# A minibinder interface with glutaredoxin

The target was glutaredoxin from Gammaproteobacteria.

Target sequence: MTGSAKVTVYTSAFCPYCIWAKRLLAEKPNIELNEIRIDQEPAQADIMVERSGGRMTVPQIFIGELHIGGYDDMAALDRDGRLDPILKESAEADG

Starting binder sequence: SPPKHGEGAFQFLRALRDGDTEEAERWAKRMLKEFGEEIRDDYDKMMRAVEKKKKELAKKKLQ

The predicted pose of the binder on its target:
């Protein structure tokens, strides 16, 4: 392993699915987690909406520059065995 | 249709910022109904934030 996968999660206060997303990611090795709290940094809410193509929900998850989606999207990838390869590829490139 | 996961927190914060305390209350109550007692502490914090906003708005009306 040459590096860590850089994972950005936009979260907020009062967000149960944000907690679930962080729990799932905490089970994965070699992750550099960057949490962006839109309740603490309101300008970041606008950036999240732009980066996600208009999604007005939290959480929003990015692995490198790849938009994964919300918790349901990430959980589906994980159930299908597709999340770990995405994380590995990100860690090998420039995460 | 797509699930509403994560919409409640976003919409609550937006409503609160905009001074629409009734809408903020509706979102907080909807979230409690959806997620149950596991978010009771968050719900209590949300309702305290709504009450604080109501007091701020009432003070501005006196000016």
């Amino acid at each position: 392993m040459t590096g860590s996968a850089k994972v950005t999660v936009y979260t907020s206060a009062f967000c149960p699915y944000c907690i679930w997303a962080k729990r799932l990611l905490a089970e994965k090795p070699n992750i550099e987690l960057n949490e962006i709290r839109i309740d603490q940094e309101p300008a970041q809410a606008d950036i999240m909406v732009e980066r996600s193509g208009g999604r007005m929900t939290v959480p929003q998850i990015f692995i490198g520059e790849l938009h994964i989606g919300g918790y349901d999207d990430m959980a589906a990838l994980d159930r299908d065995g597709r999340l770990d390869p995405i994380l590995k590829e990100s860690a090998e490139a420039d995460g | 249709s797509p699930p509403k996961h994560g919409e409640g927190a976003f919409q609550f914060l937006r409503a609160l910022r905009d001074g629409d305390t009734e809408e903020a209350e509706r979102w907080a109550k909807r979230m409690l109904k959806e997620f149950g007692e596991e978010i009771r502490d968050d719900y209590d914090k949300m309702m305290r934030a709504v009450e604080k906003k109501k007091k701020e708005l009432a003070k501005k009306k006196l000016q």

However plausible they seem, the structures and binding effects described here were computed, not measured.

## The binder's first helix and the loop before it

The Phe10His variant ranked lower than the starting design, which remained the parent sequence. Phe10, in the binder's first helix, had rested against a nonpolar patch formed by target Ile38, Met48, Val49 and Met56. With histidine, the model found no reliable placement for the binder. A smaller, more polar ring was probably a poor partner for these hydrophobic side chains.

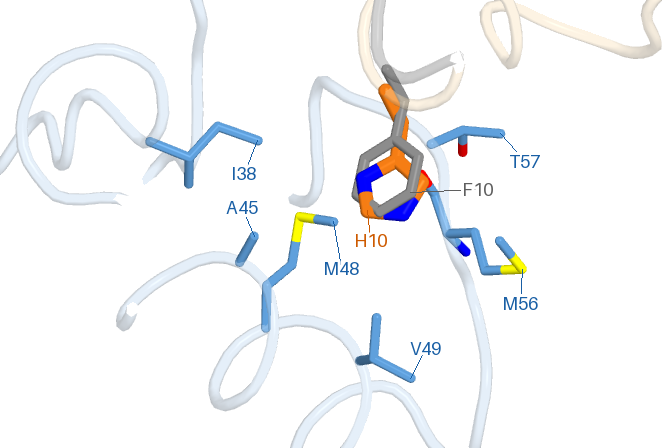
Phe10His is shown with the old side chain in gray, the new one in orange, and target residues including Ile38, Met48, Val49 and Met56 in blue. The close-ups each come from a single predicted structure, whose polar contacts are dashed; some don't hold up in repeat predictions, and the text doesn't count them.

Ala9Pro left the ranking about the same and was not kept. Binder Ala9, early in helix 1, had touched target Cys15. Proline is compact and often tolerated near the start of a helix, which may explain the result, although the variant's position on the target was uncertain.

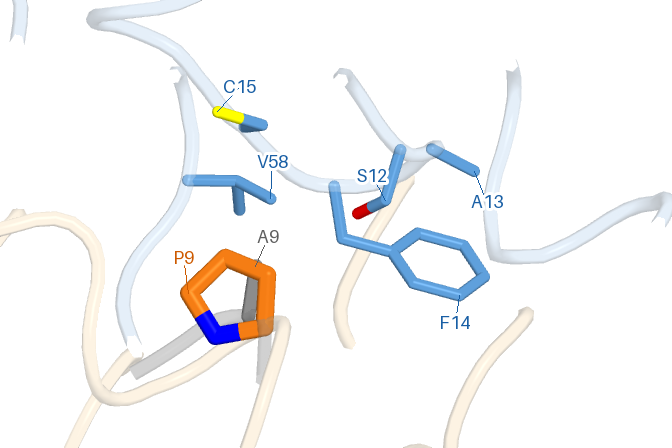
Ala9Pro is shown beside target Phe14, Cys15 and Val58.

Combining Ala9Val with Lys45Phe made the design less likely to bind, by the model. In the parent sequence, Ala9 met target Cys15, while Lys45 in helix 3 lay against target Phe14. The new contacts could not be established. Branched valine may have crowded Cys15 or weakened the helix, but either edit could have been responsible.

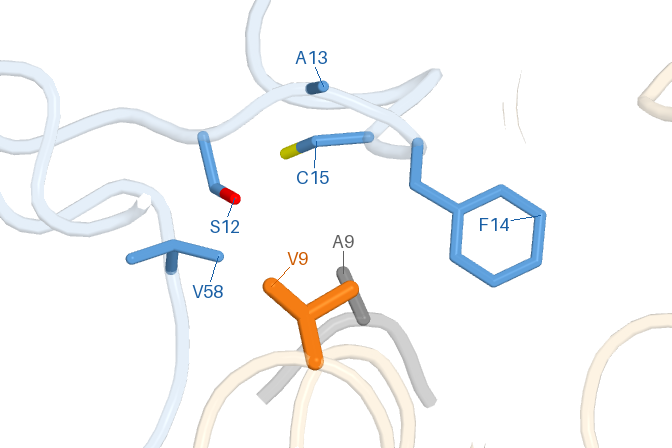
Ala9Val is shown with target Ser12, Ala13, Phe14, Cys15 and Val58.

Gly6Ala ranked lower. Gly6, in the binder loop before helix 1, had formed a hydrogen bond from its backbone to the backbone of target Val58, and the variant had no dependable bound structure. Alanine can make the same bond in principle, so its methyl group may have obstructed the close approach or disfavored the loop's shape.

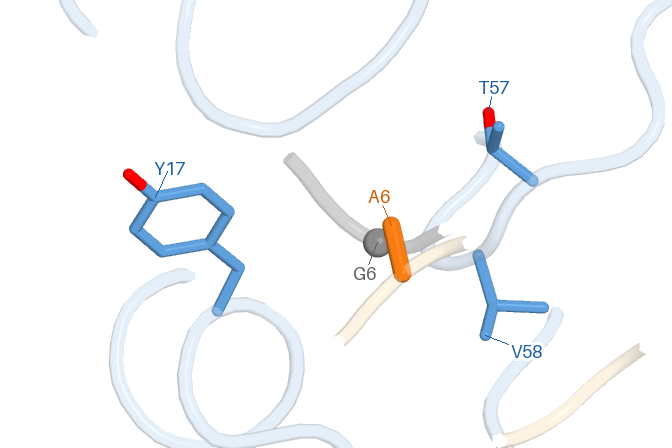
Gly6Ala is shown near target Tyr17, Thr57 and Val58.

The variant carrying Phe10Met and Phe35His fell below the parent sequence in rank. It replaced both the ring on the target's nonpolar patch and the helix 2 ring that had covered target Pro16 and Tyr17, and it could not be placed with confidence. Flexible methionine and polar histidine might each have fitted less well, but their effects were not separated.

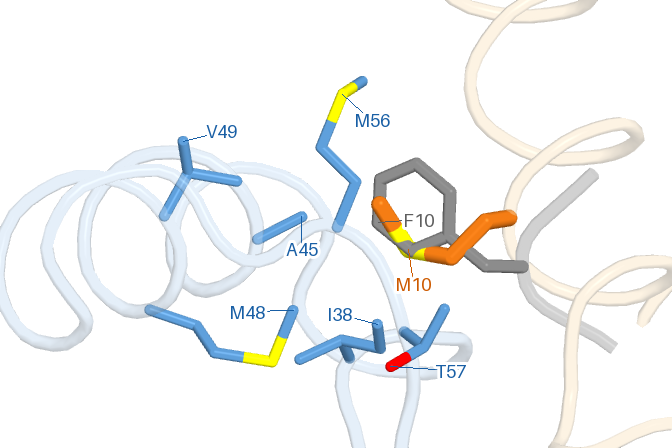
Phe10Met is shown among target Ile38, Met48, Val49 and Met56.

With His5Leu, the design was about as likely to bind as before, by the model, and the edit was not retained. His5 in the binder loop had both touched and hydrogen-bonded to target Tyr17 and Asp72. Leucine kept the packing against both without the bonds. Those bonds may have offered little net benefit, as often happens where water competes for polar groups.

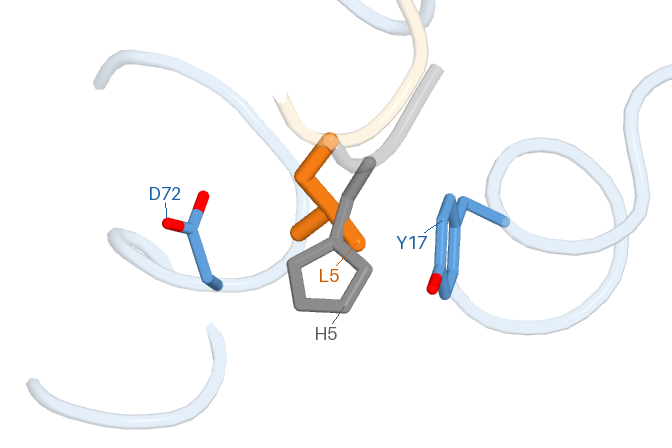
His5Leu is shown next to target Tyr17 and Asp72.

## Around target Phe14 and Val58

Asp42Leu ranked about level with the parent sequence, which stayed unchanged. Asp42 in binder helix 3 had contacted target Phe14, and leucine reached both Phe14 and Pro16. Binder Met31 also gained contact with target Pro16, and binder Phe35 with target Trp20, while binder Lys45 lost its contact with Phe14. The added nonpolar packing brought no clear advantage, perhaps because that loss offset it.

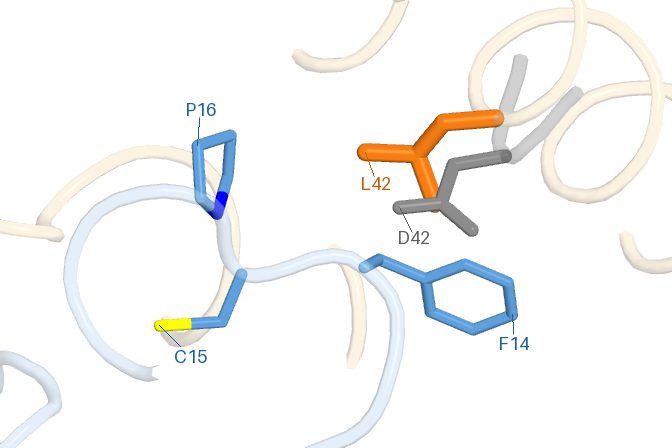
Asp42Leu is shown alongside target Phe14, Cys15 and Pro16.

By the model, the Gly6Thr variant was less likely to bind. No trustworthy arrangement emerged to show whether the binder loop kept its backbone bond to target Val58. As with alanine, the likely difficulty was a side chain at a position that depended on glycine's small size or backbone freedom.

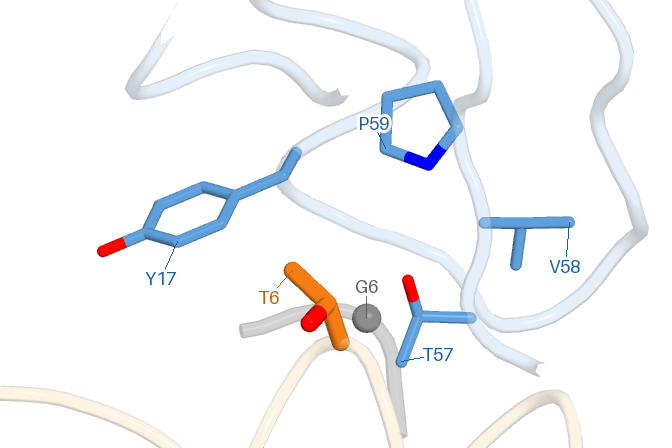
Gly6Thr is shown with target Tyr17, Thr57, Val58 and Pro59.

Phe12Gln lowered the ranking. Binder Phe12, in helix 1, had leaned against target Phe14, whereas the glutamine variant's contacts remained unresolved. A polar amide probably could not replace the packing between two aromatic side chains.

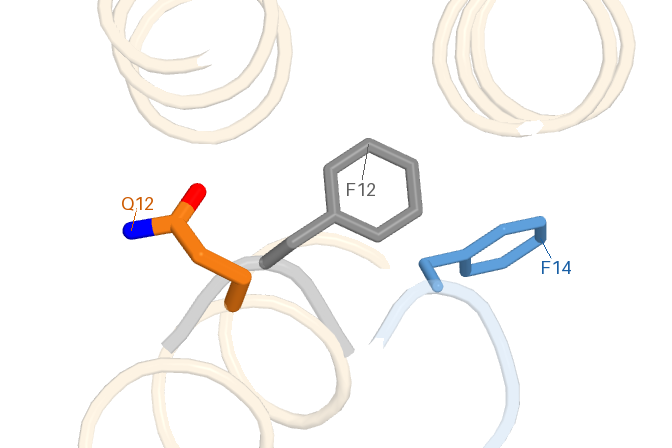
Phe12Gln is overlaid on the parent's pose beside target Phe14.

## The target's nonpolar patch and neighboring backbone

Phe10Arg gave a design less likely to bind, according to the model. Phenylalanine's contacts with target Ile38, Met48, Val49 and Met56 gave way to an uncertain placement. Burying arginine on this patch would presumably strip water from its charge with little compensation.

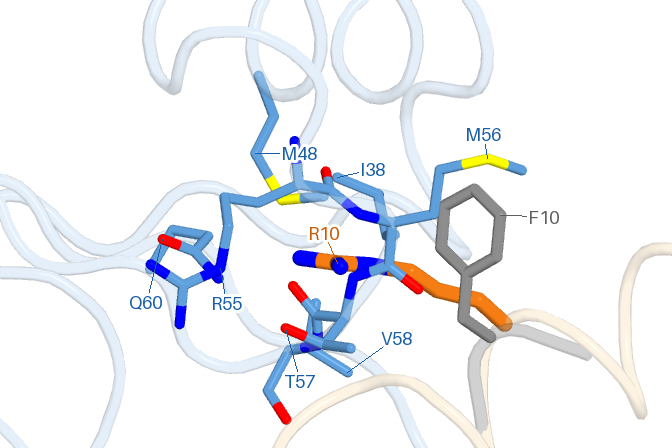
Phe10Arg is superimposed on the parent's pose near target Ile38, Met48, Arg55 and Met56.

Together, His5Leu and Gly6Met ranked lower. The original binder loop had engaged target Tyr17, Asp72 and the Val58 backbone, but the edited binder was not reliably positioned. Because His5Leu alone had changed little, methionine at position 6 was the likelier cause, in keeping with the other replacements of that glycine.

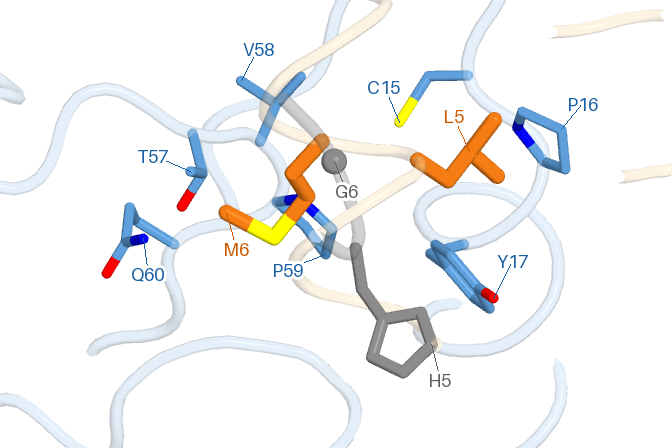
His5Leu and Gly6Met are laid over the parent's pose near target Cys15, Pro16, Tyr17 and Val58.

Pairing Phe10Leu with Phe35Arg also ranked below the parent sequence. The two binder rings had served the target's nonpolar patch and its Pro16 and Tyr17, respectively, and what their replacements touched was unclear. Leucine offers less surface than phenylalanine, and arginine brings charge to a largely nonpolar contact, so either could have contributed.

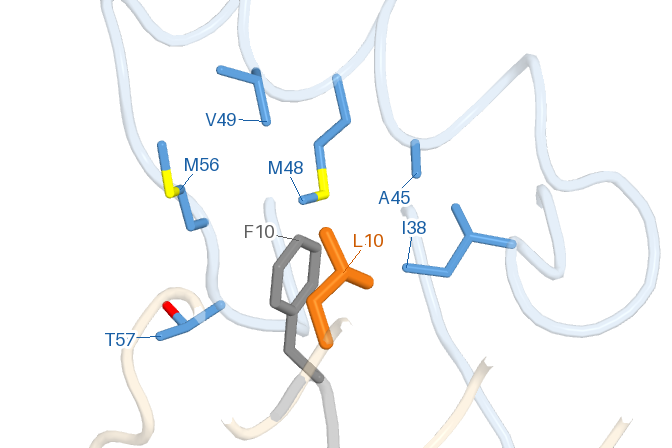
Phe10Leu is shown facing target Ile38, Met48, Val49 and Met56.

The model rated the variant with Gly6Ala and Glu7His less likely to bind. Binder Gly6 had bonded to target Val58, whereas Glu7 in helix 1 had only grazed target Thr57. The variant yielded no convincing complex. Gly6Ala had already lowered the ranking by itself, so the result said little about histidine except that it did not rescue the design.

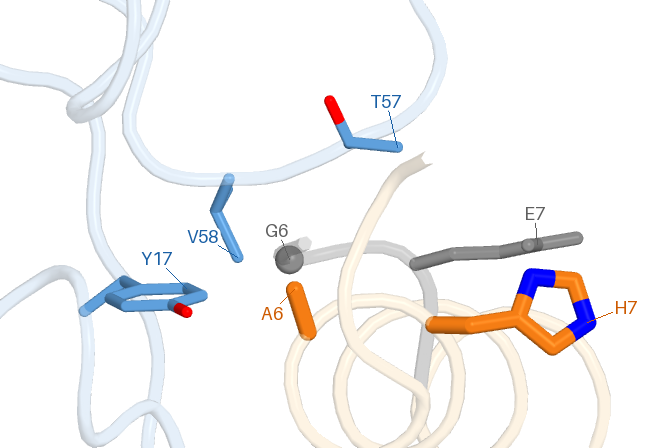
Gly6Ala and Glu7His are shown by target Tyr17, Thr57 and Val58.

Phe10Ile ranked lower, leaving the starting design as the parent sequence. The model could not say where isoleucine sat relative to the patch that binder Phe10 had covered. Since isoleucine is strongly hydrophobic, nonpolar character alone appeared insufficient, and the reach and flat shape of the phenyl ring probably mattered too.

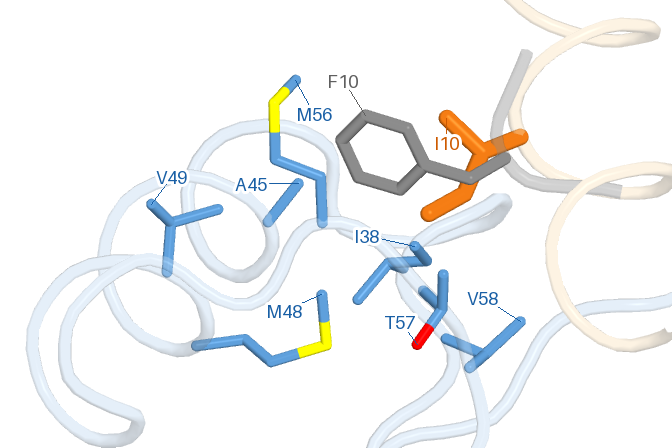
Phe10Ile is shown amid target Ile38, Met48, Val49, Met56 and Val58.

## Along helix 1 toward target Asp39 and Pro42

Leu13Phe ranked far higher, and this variant became the parent sequence. Leu13 in binder helix 1 had contacted only target Asp39. Phenylalanine kept that contact and extended to target Ser12, Ala13 and Phe14, suggesting that the larger ring filled space between two target loops.

Elsewhere, binder Phe10 gained contact with target Thr57, and binder Arg17 settled against target Pro42 and hydrogen-bonded to its backbone. Binder Phe35 lost contact with target Tyr17. The benefit of this single edit may therefore have come partly from an adjustment of the wider interface.

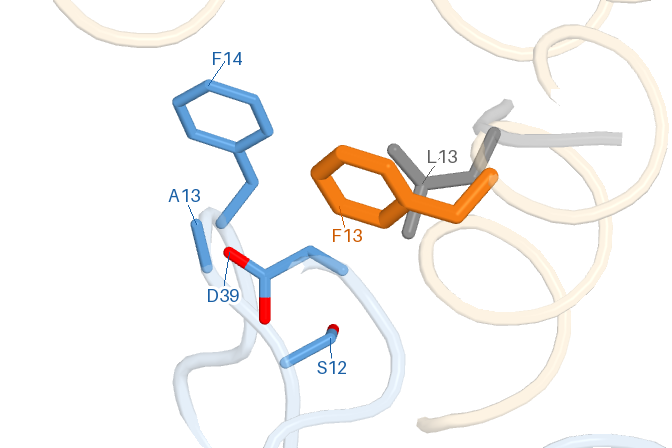
Leu13Phe is shown with target Ser12, Ala13, Phe14 and Asp39.

On this new parent sequence, Arg17Lys with Met31Leu ranked lower, and neither edit was kept. Arg17 in binder helix 1 had made a salt bridge to target Asp46 as well as its packing and hydrogen bond at Pro42. Lysine merely brushed Pro42. Position 31, in binder helix 2, had only marginal contact with target Phe14 before and after. The arginine edit was thus the likelier cause, though it was not tested alone: lysine preserves the charge but lacks the broad guanidinium group that can engage several partners.

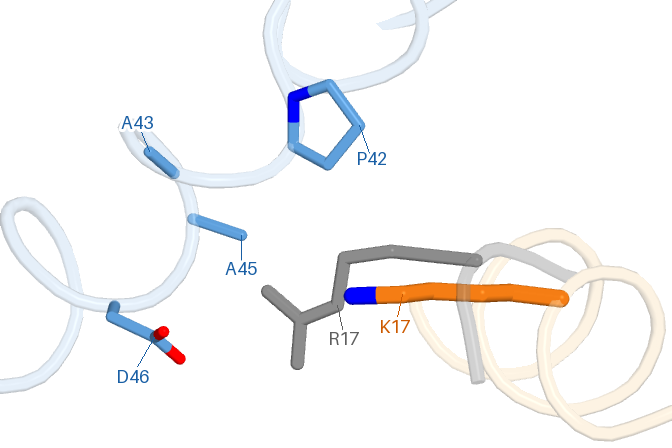
Arg17Lys is shown near target Pro42, Ala43, Ala45 and Asp46.

## The binder's third helix

Glu38Met and Ala49Leu together made the design far more likely to bind, by the model, and both joined Leu13Phe in the parent sequence. Neither original helix 3 residue had held a consistent contact with the target. Met38 now lay against target Pro16 and Trp20, and Leu49 reached target Phe14. Packing seen in the starting design also returned, with binder His5 on target Asp72, Ala9 on Cys15, and Phe35 on Tyr17. The new nonpolar side chains plausibly covered more of the target's exposed rings, but neither edit could be credited separately.

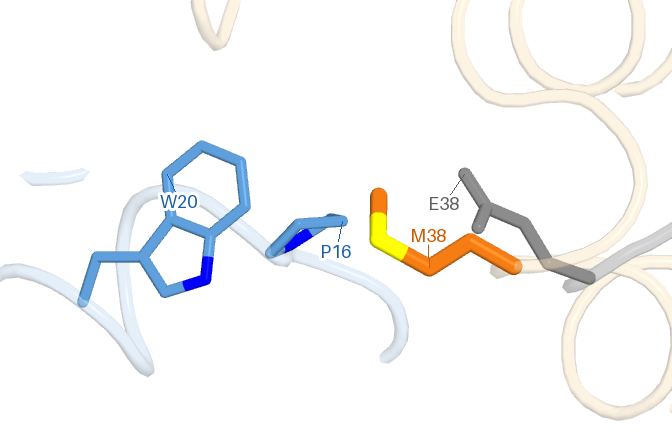
Glu38Met is shown beside target Pro16 and Trp20.

Glu37Asp ranked lower than that parent sequence and was not carried forward. Neither acid at this helix 3 position made lasting contact with the target, although binder His5 lost its hydrogen bond to target Tyr17. The contacts did not readily explain the result, since His5Leu had earlier shed that bond with little effect. Aspartate's weaker tendency to form helices was one possible cause.

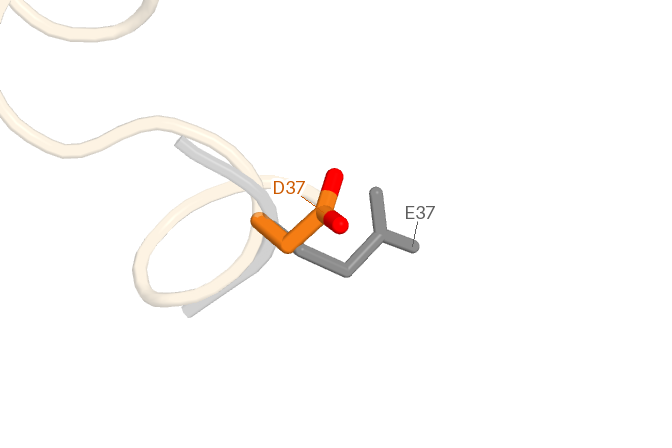
Glu37Asp is shown with no target residue near enough to be drawn.

## The whole interface

The best design carried Leu13Phe, Glu38Met and Ala49Leu, and it ranked far higher than the start, with a confidently predicted interface.

Final binder sequence: SPPKHGEGAFQFFRALRDGDTEEAERWAKRMLKEFGEMIRDDYDKMMRLVEKKKKELAKKKLQ

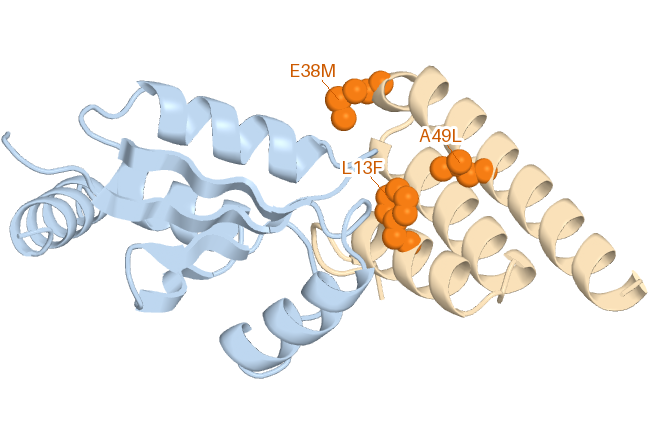
The final complex is shown with the target in pale blue, the binder in pale orange, and the Leu13Phe, Glu38Met and Ala49Leu side chains as orange spheres.

The predictions favored an aromatic face on binder helix 1: Phe10 on the patch around target Ile38, Met48, Val49 and Met56, Phe12 against target Phe14, and Phe13 spanning target Ser12, Ala13, Phe14 and Asp39. They also favored glycine at binder position 6, bonded to the backbone of target Val58, and probably arginine at position 17, facing target Pro42 and Asp46. On helix 3, the nonpolar pair Met38 and Leu49 was preferred, extending coverage of target Phe14, Pro16 and Trp20. Binder Phe35 covered target Pro16 and Tyr17, though its importance was never isolated.

Binder positions 5, 9 and 42 tolerated leucine, proline and leucine, respectively, without clear gain. The changes to avoid, by the model, were adding a side chain at position 6, putting polar, charged or branched aliphatic residues at position 10, exchanging Phe12 for a polar amide, and shortening Glu37 to aspartate.